# Edits to a nanobody against an archaeal protein from *Sulfolobus acidocaldarius*

The most distinctive feature of this site is a tyrosine on a helix near the end of the target chain, a broad aromatic ring with a polar hydroxyl among aliphatic, methionine and charged neighbors. The target is the Conserved Archaeal protein from *Sulfolobus acidocaldarius*, and the binder is a single-domain antibody (nanobody). Both the structures and the binding outcomes below were computed from modelled interfaces; nothing was measured.

Target sequence: MSEMPKHRSKIEIMYTILKVLRESETEVKKTHLMYLVGLNYDVFSKYISRIEKLGLVRVNKEGYSLTDSGKRELEMIENYLTIERKLKG

Starting binder sequence: QVQLVESGGGLVQAGGSLRLSCAASGYTDSIGIMGWYRQAPGKERELVAGILVLLGNTYYADSVKGRFTISRDNAKNTVYLQMNSLKPEDTAVYYCAARTFRGGLQIYWGQGTQVTVSS

Numbering runs sequentially along each chain. The tyrosine is the target's Tyr80. In the starting model, the binder's Leu52, Asn57 and Tyr59, all in CDR2, lay against it. Leu54 and Leu55 reached the target's Glu73 and Ile77, among others. From CDR3, Phe101 met the target's Arg72 and Met76, and Arg99 hydrogen-bonded to Asn79. This binder was the first working design.

## 1. L54G + F101Y

Bearing the L54G + F101Y substitutions, the binder was predicted to bind the target much less strongly than the working design. Leu54 in CDR2 had rested on the target's Leu54, Leu56 and Glu73, and Phe101 in CDR3 on Arg72 and Met76. The model could not place the edited interface reliably, so no new contacts can be compared. Glycine has no side chain to cover the target's leucines, which may have contributed, but the two edits were not separated. The working design stayed as it was.

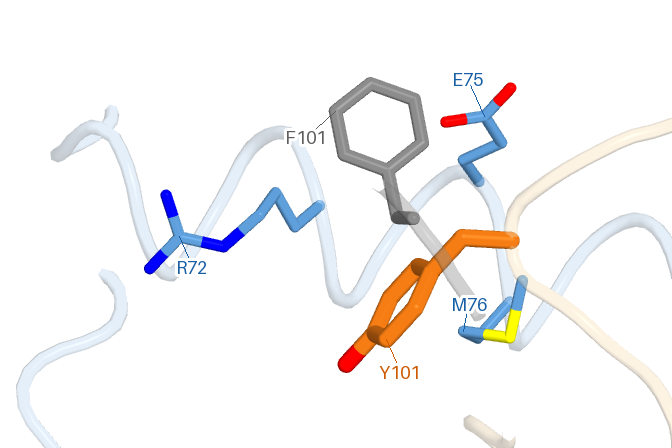
Close-up of F101Y, with the old side chain gray, the new one orange and the target's Arg72, Glu75 and Met76 blue. Each close-up shows one of several predicted models, with close polar atoms joined by dashes; some don't hold up in repeat predictions, and the text doesn't count them.

## 2. L52G + F101L

Affinity of the binder for the target following L52G + F101L, with the working design as reference, was predicted to decrease sharply. Leu52 had touched the target's Met76 and Tyr80, and Phe101 its Arg72 and Met76. Again the modelled placement was too uncertain to read. Both edits shrank side chains that met Met76, so lost apolar contact is a plausible cause, though neither edit can be blamed alone. The candidate was set aside.

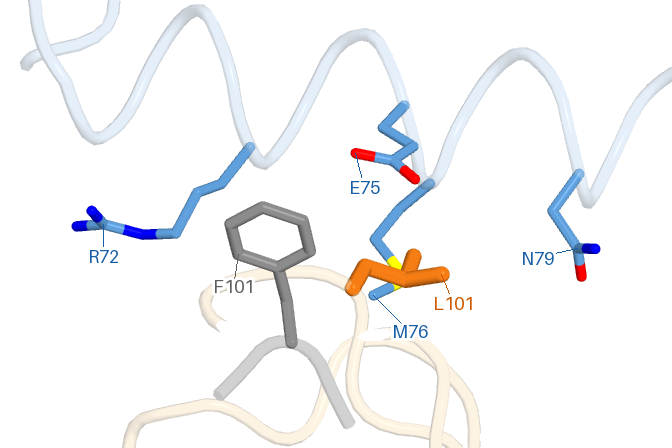
Close-up of F101L, the variant laid onto the earlier design's pose, with the target's Arg72, Glu75, Met76 and Asn79.

## 3. Y59L

Y59L on the binder: predicted binding was up versus the working design. Tyr59, in CDR2, had touched the target's Tyr80, Ile83 and Leu87. Leu59 kept all three and added Glu84. Nearby, Ile33 gained contact with Tyr80, Arg99 gained Ile83, and the backbone of Thr58 formed a hydrogen bond to Tyr80. A smaller, wholly apolar side chain probably suits the Ile83 and Leu87 surface better. Leu59 was carried forward.

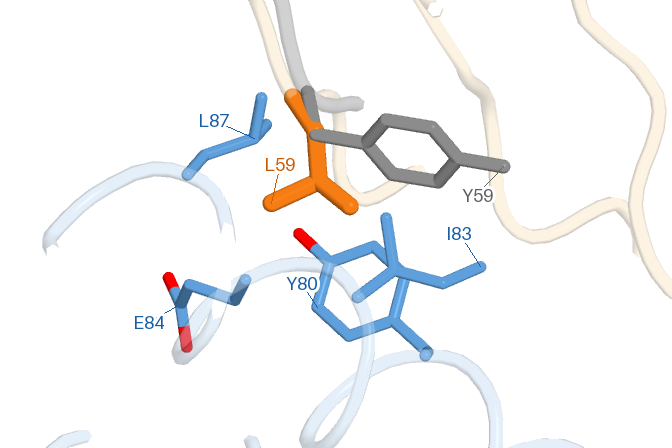
Close-up of Y59L with the target's Tyr80, Ile83, Glu84 and Leu87.

## 4. G32M + L59F

Judged against the working design, G32M + L59F was predicted to confer greatly diminished binding to the target. Gly32, in CDR1, had made only marginal contact with the target's Met76, while Leu59 covered Tyr80, Ile83, Glu84 and Leu87. The edited complex had no dependable placement. Both edits added bulk, which may have been hard to accommodate, but the pair leaves open which one mattered. Gly32 and Leu59 were kept.

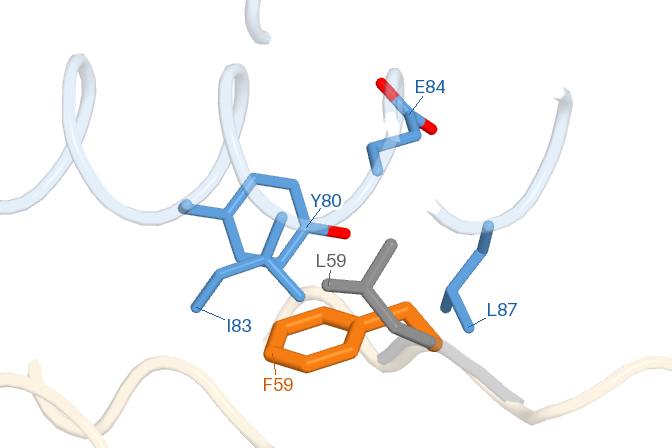
Close-up of L59F, the variant laid onto the earlier design's pose, with the target's Tyr80, Ile83, Glu84 and Leu87.

## 5. T100I + F101Y

Bearing the T100I + F101Y substitutions, the binder was predicted to bind the target more strongly than the working design. Residue 100, in CDR3, brushed the target's Met76 both before and after. Phe101 had met Arg72 and Met76; Tyr101 kept Met76 and exchanged Arg72 for Glu75. Leu105 lost its contact with Met76. Tyrosine's hydroxyl may suit the polar Glu75 while its ring still serves Met76, but the share owed to each edit is unknown. Both edits were carried forward.

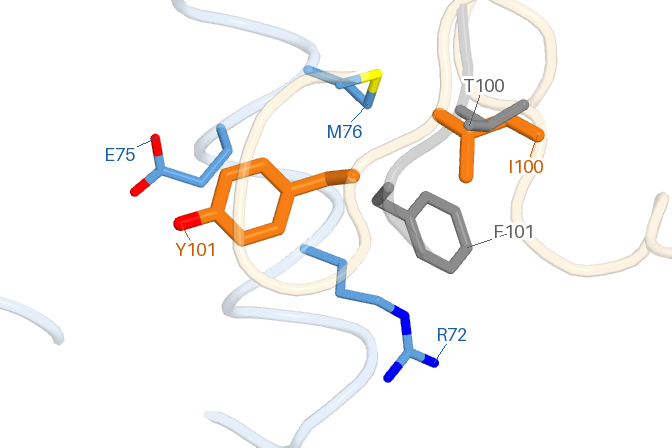
Close-up of T100I + F101Y with the target's Arg72, Glu75 and Met76.

## 6. L59R

Affinity of the binder for the target following L59R, with the working design as reference, was predicted to decrease sharply. Leu59 had covered the target's Tyr80, Ile83, Glu84 and Leu87. The Arg59 side chain stayed on Tyr80 and hydrogen-bonded to its backbone, but lost the other three. Leu105 gained Glu75 and Met76, while Tyr101 lost Met76. A charged side chain is a poor substitute for leucine beside Ile83 and Leu87, and the new hydrogen bond apparently did not compensate. Leu59 was retained.

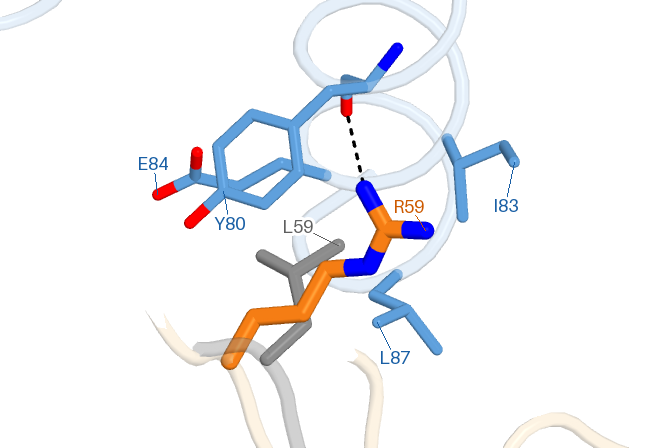
Close-up of L59R with the target's Tyr80, Ile83, Glu84 and Leu87.

## 7. N57F + I107V

N57F + I107V on the binder: predicted binding was up versus the working design. Asn57, in CDR2, had touched the target's Ile11 and Tyr80. Phe57 kept both and added Lys10 and Met14. Leu55 also gained contact with Glu73 and a backbone hydrogen bond to Arg50. Residue 107, in CDR3, had no steady target contact in either form. The larger apolar ring at 57 is the likelier source of the gain, although the edits were not tested apart. Both were carried forward.

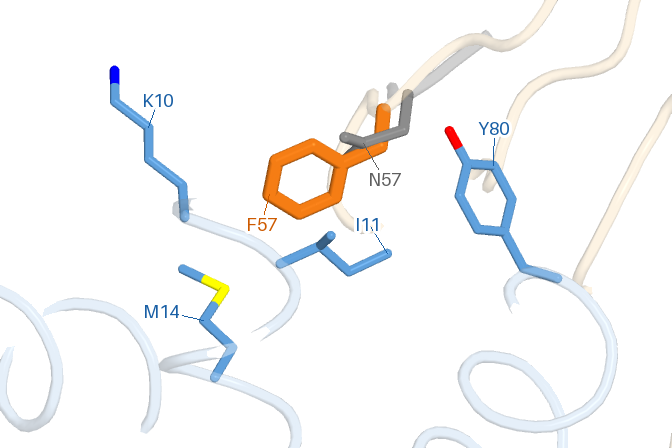
Close-up of N57F with the target's Lys10, Ile11, Met14 and Tyr80.

## 8. L59F

Judged against the working design, L59F was predicted to confer diminished binding to the target. In the current model, Leu59 touched the target's Tyr80, Ile83 and Glu84. Phe59 held Tyr80 and Ile83 but exchanged Glu84 for Leu87, and the neighboring Leu52 lost Tyr80. Since phenylalanine is also apolar, its greater size is the more likely problem. This time the edit stood alone, so the predicted loss belongs to it. Leu59 stayed.

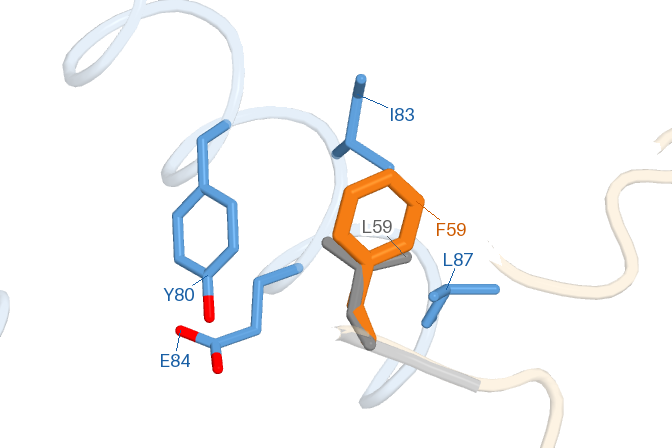
Close-up of L59F with the target's Tyr80, Ile83, Glu84 and Leu87.

## 9. L59G

Bearing the L59G substitution, the binder was predicted to bind the target much less strongly than the working design. Leu59's side-chain contacts with the target's Tyr80, Ile83 and Glu84 disappeared. In their place, the backbone of Gly59 formed a hydrogen bond to Tyr80, and Leu47 gained contact with Ile83. The simplest inference is that the apolar side chain matters here and that a backbone bond does not replace it. The working design was unchanged.

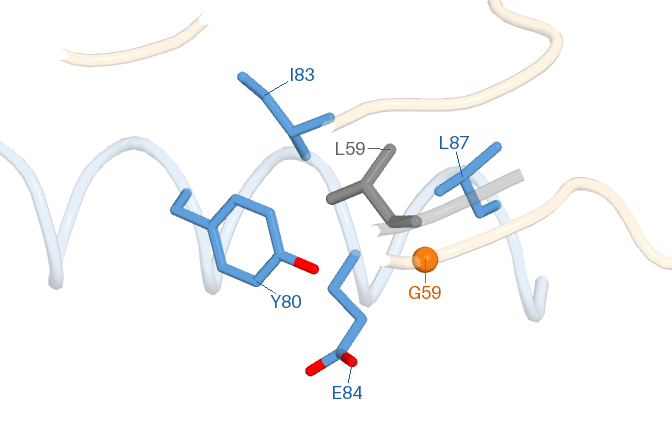
Close-up of L59G with the target's Tyr80, Ile83, Glu84 and Leu87.

## 10. G32V + F57Y

Affinity of the binder for the target following G32V + F57Y, with the working design as reference, was predicted to decrease sharply. Gly32 had only grazed the target's Met76, whereas Phe57 covered Lys10, Ile11, Met14 and Tyr80. No trustworthy arrangement emerged for the edited pair, so the contacts cannot explain the drop. Valine added bulk at 32 and tyrosine added a polar hydroxyl at 57; either could have contributed. Gly32 and Phe57 remained.

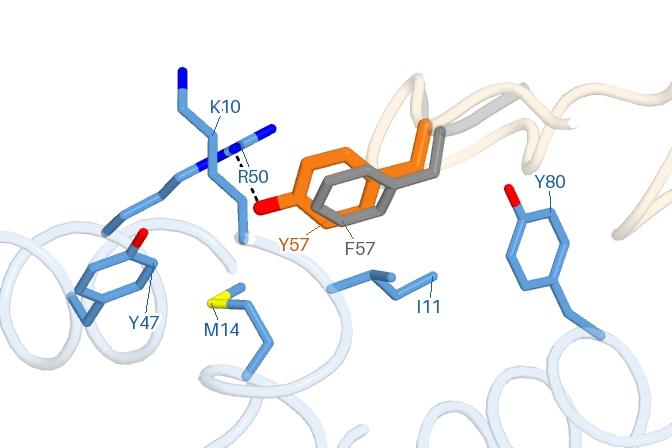
Close-up of F57Y with the target's Lys10, Ile11, Met14, Tyr47, Arg50 and Tyr80.

## 11. L52R + L59I

L52R + L59I on the binder: predicted binding was far down versus the working design. Leu52 had rested on the target's Met76, Ile77 and Tyr80, and Leu59 on Tyr80, Ile83 and Glu84. The model gave no clear placement after the edits. Arginine brings charge to a largely apolar patch, a reasonable suspect, but the effect of isoleucine at 59 remains unresolved. Both leucines were kept.

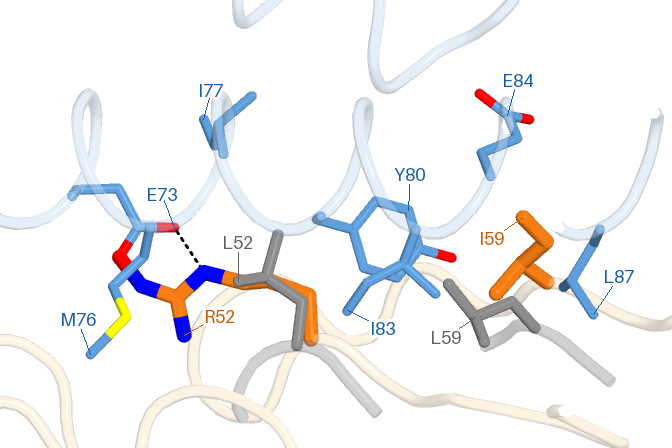
Close-up of L52R + L59I with the target's Glu73, Met76, Ile77, Tyr80, Ile83, Glu84 and Leu87.

## 12. F57D + L59H

Judged against the working design, F57D + L59H was predicted to confer greatly diminished binding to the target. Asp57 kept the target's Ile11 and Tyr80, adding side-chain and backbone hydrogen bonds to Tyr80, but lost Lys10 and Met14. His59 kept Tyr80 and Glu84 but lost Ile83. Leu52 gained Ile11 and lost Met76, Ile33 lost Asn79, and Leu55 lost Glu73. Exchanging apolar surface for polar groups probably cost more than the hydrogen bonds returned. Neither edit was adopted.

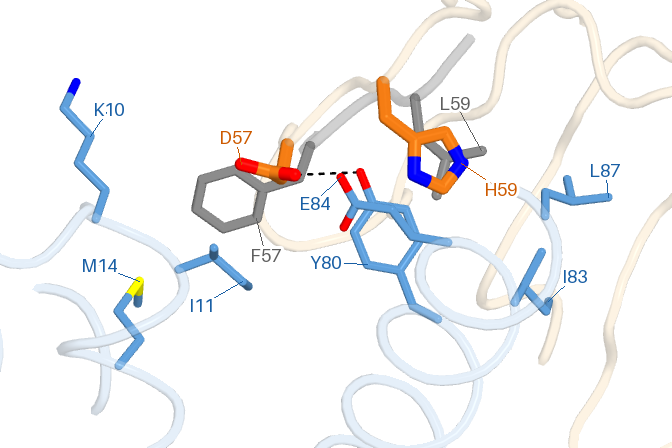
Close-up of F57D + L59H with the target's Lys10, Ile11, Met14, Tyr80, Ile83, Glu84 and Leu87.

## 13. L55I + T58K

Bearing the L55I + T58K substitutions, the binder was predicted to bind the target less strongly than the working design. Both residues sit in CDR2. Ile55 kept Leu55's contacts with the target's Met14, Glu73 and Ile77, along with the backbone hydrogen bond to Arg50. Lys58 likewise preserved the backbone hydrogen bond to Tyr80. The contacts therefore do not explain the result, and neither edit can be singled out. Leu55 and Thr58 stayed.

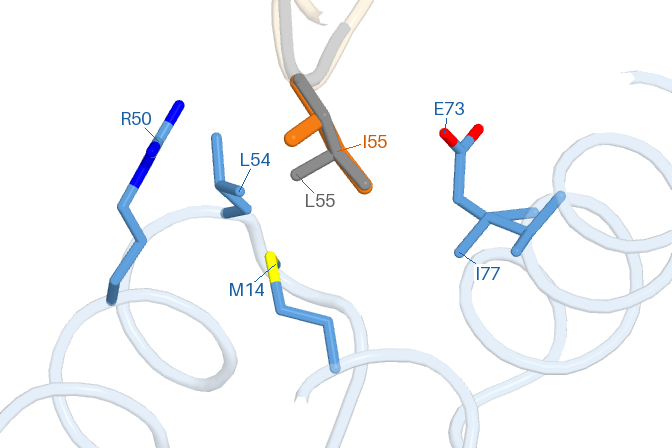
Close-up of L55I with the target's Met14, Arg50, Leu54, Glu73 and Ile77.

## 14. G32T + F57K

Affinity of the binder for the target following G32T + F57K, with the working design as reference, was predicted to decrease sharply. The binder settled in a different pose. Thr32 now touched the target's Tyr80, while Lys57 left Lys10, Ile11, Met14 and Tyr80 and hydrogen-bonded to Asn79. Lysine carries the same charge as the target's Lys10, which may have disfavored the original arrangement, although G32T could also have contributed. The working design was retained.

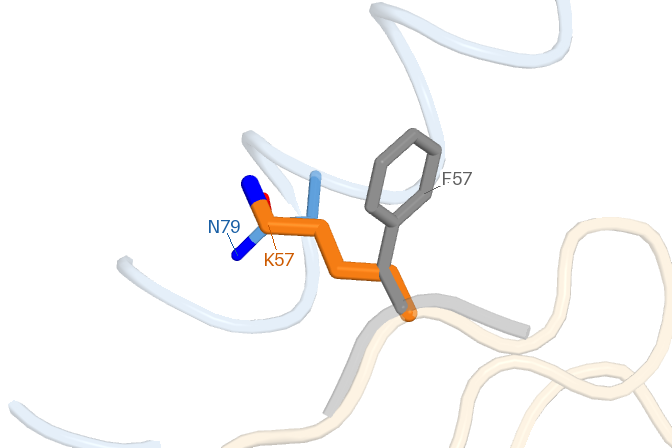
Close-up of F57K, the old binder laid onto the new pose, with the target's Asn79.

## 15. G32Y + F57V

G32Y + F57V on the binder: predicted binding was far down versus the working design. Gly32 had made slight contact with the target's Met76, and Phe57 had spanned Lys10, Ile11, Met14 and Tyr80. The resulting interface could not be modelled with confidence. Valine is apolar but much smaller than phenylalanine, and tyrosine is far bulkier than glycine, so either change may have hurt. Neither was carried forward.

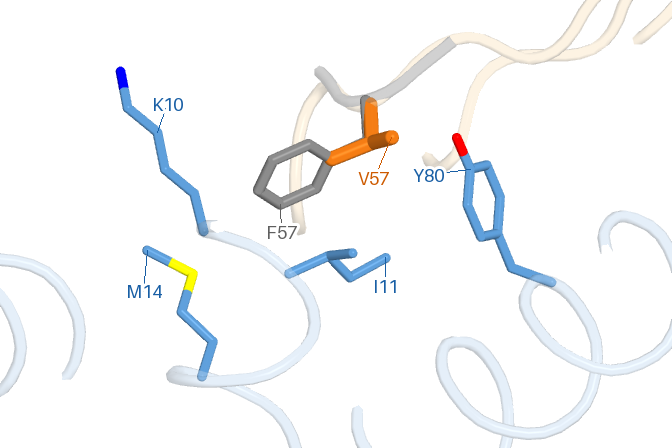
Close-up of F57V, the variant laid onto the earlier design's pose, with the target's Lys10, Ile11, Met14 and Tyr80.

## 16. F57W + L59Y

Judged against the working design, F57W + L59Y was predicted to confer greatly diminished binding to the target. Trp57 kept the target's Ile11, Met14 and Tyr80 but exchanged Lys10 for Ile77. Tyr59 kept Tyr80 and Ile83 and exchanged Glu84 for Leu87, while Leu55 lost Glu73. Much contact survived, so its extent alone does not explain the fall; two larger aromatic side chains may simply have fitted poorly. Phe57 and Leu59 stayed.

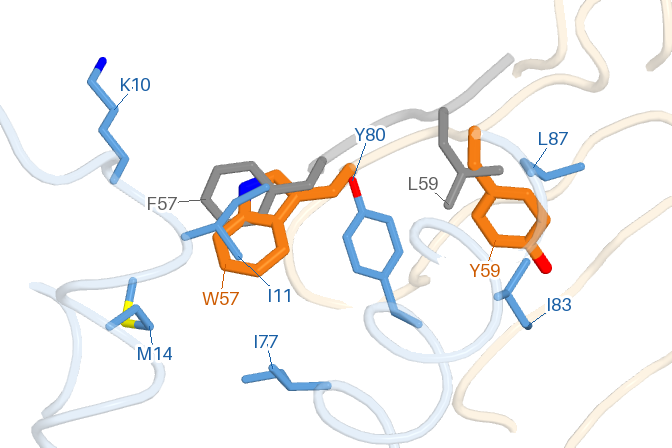
Close-up of F57W + L59Y with the target's Lys10, Ile11, Met14, Ile77, Tyr80, Ile83 and Leu87.

## Final design

The best candidate overall carried Y59L + T100I + F101Y + N57F + I107V, and its predicted binding was far stronger than that of the starting binder.

Final binder sequence: QVQLVESGGGLVQAGGSLRLSCAASGYTDSIGIMGWYRQAPGKERELVAGILVLLGFTLYADSVKGRFTISRDNAKNTVYLQMNSLKPEDTAVYYCAARIYRGGLQVYWGQGTQVTVSS

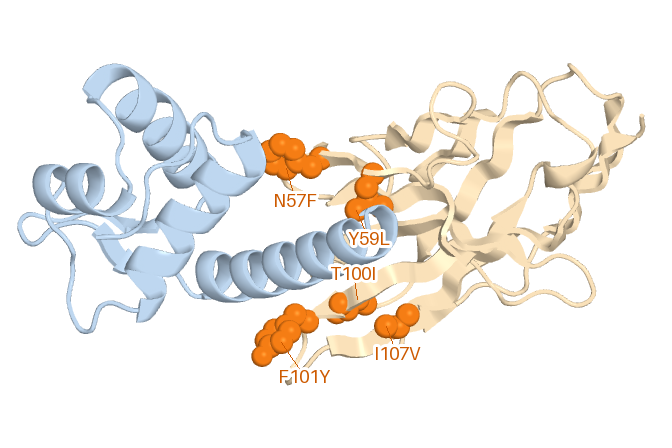
The whole final complex, with the target pale blue, the binder pale orange and the side chains that differ from the start shown as orange spheres.

## What this target wants from a binder

The predictions favor an apolar CDR2 surface built around the target's Tyr80. Position 59 is the best-resolved lesson: leucine was favored over tyrosine, phenylalanine, arginine and glycine in single-edit comparisons. It calls for a mid-sized aliphatic side chain, not a large ring, a charge or an empty space. Isoleucine and histidine were tried only alongside other edits.

At 57, phenylalanine is favored for spanning Lys10, Ile11, Met14 and Tyr80. Tyrosine, tryptophan, valine, aspartate and lysine all appeared in much weaker candidates, but always with a second edit, so their individual costs remain uncertain. Leucine is the prudent choice at 52, 54 and 55, where every replacement tried came in a weaker pair. The same caution supports leaving Gly32 alone, since methionine, valine, threonine and tyrosine there all accompanied large predicted losses.

In CDR3, Tyr101 with Ile100 is favored near Met76 and Glu75, though Tyr101 did not rescue the candidate that lost Leu54. Arg99, hydrogen-bonded to Asn79, was never varied. Nor was Lys65, whose charge lies close to the target's like-charged Lys88, a possible weakness still to be tested. Across the site, added hydrogen bonds did not make up for lost apolar contact.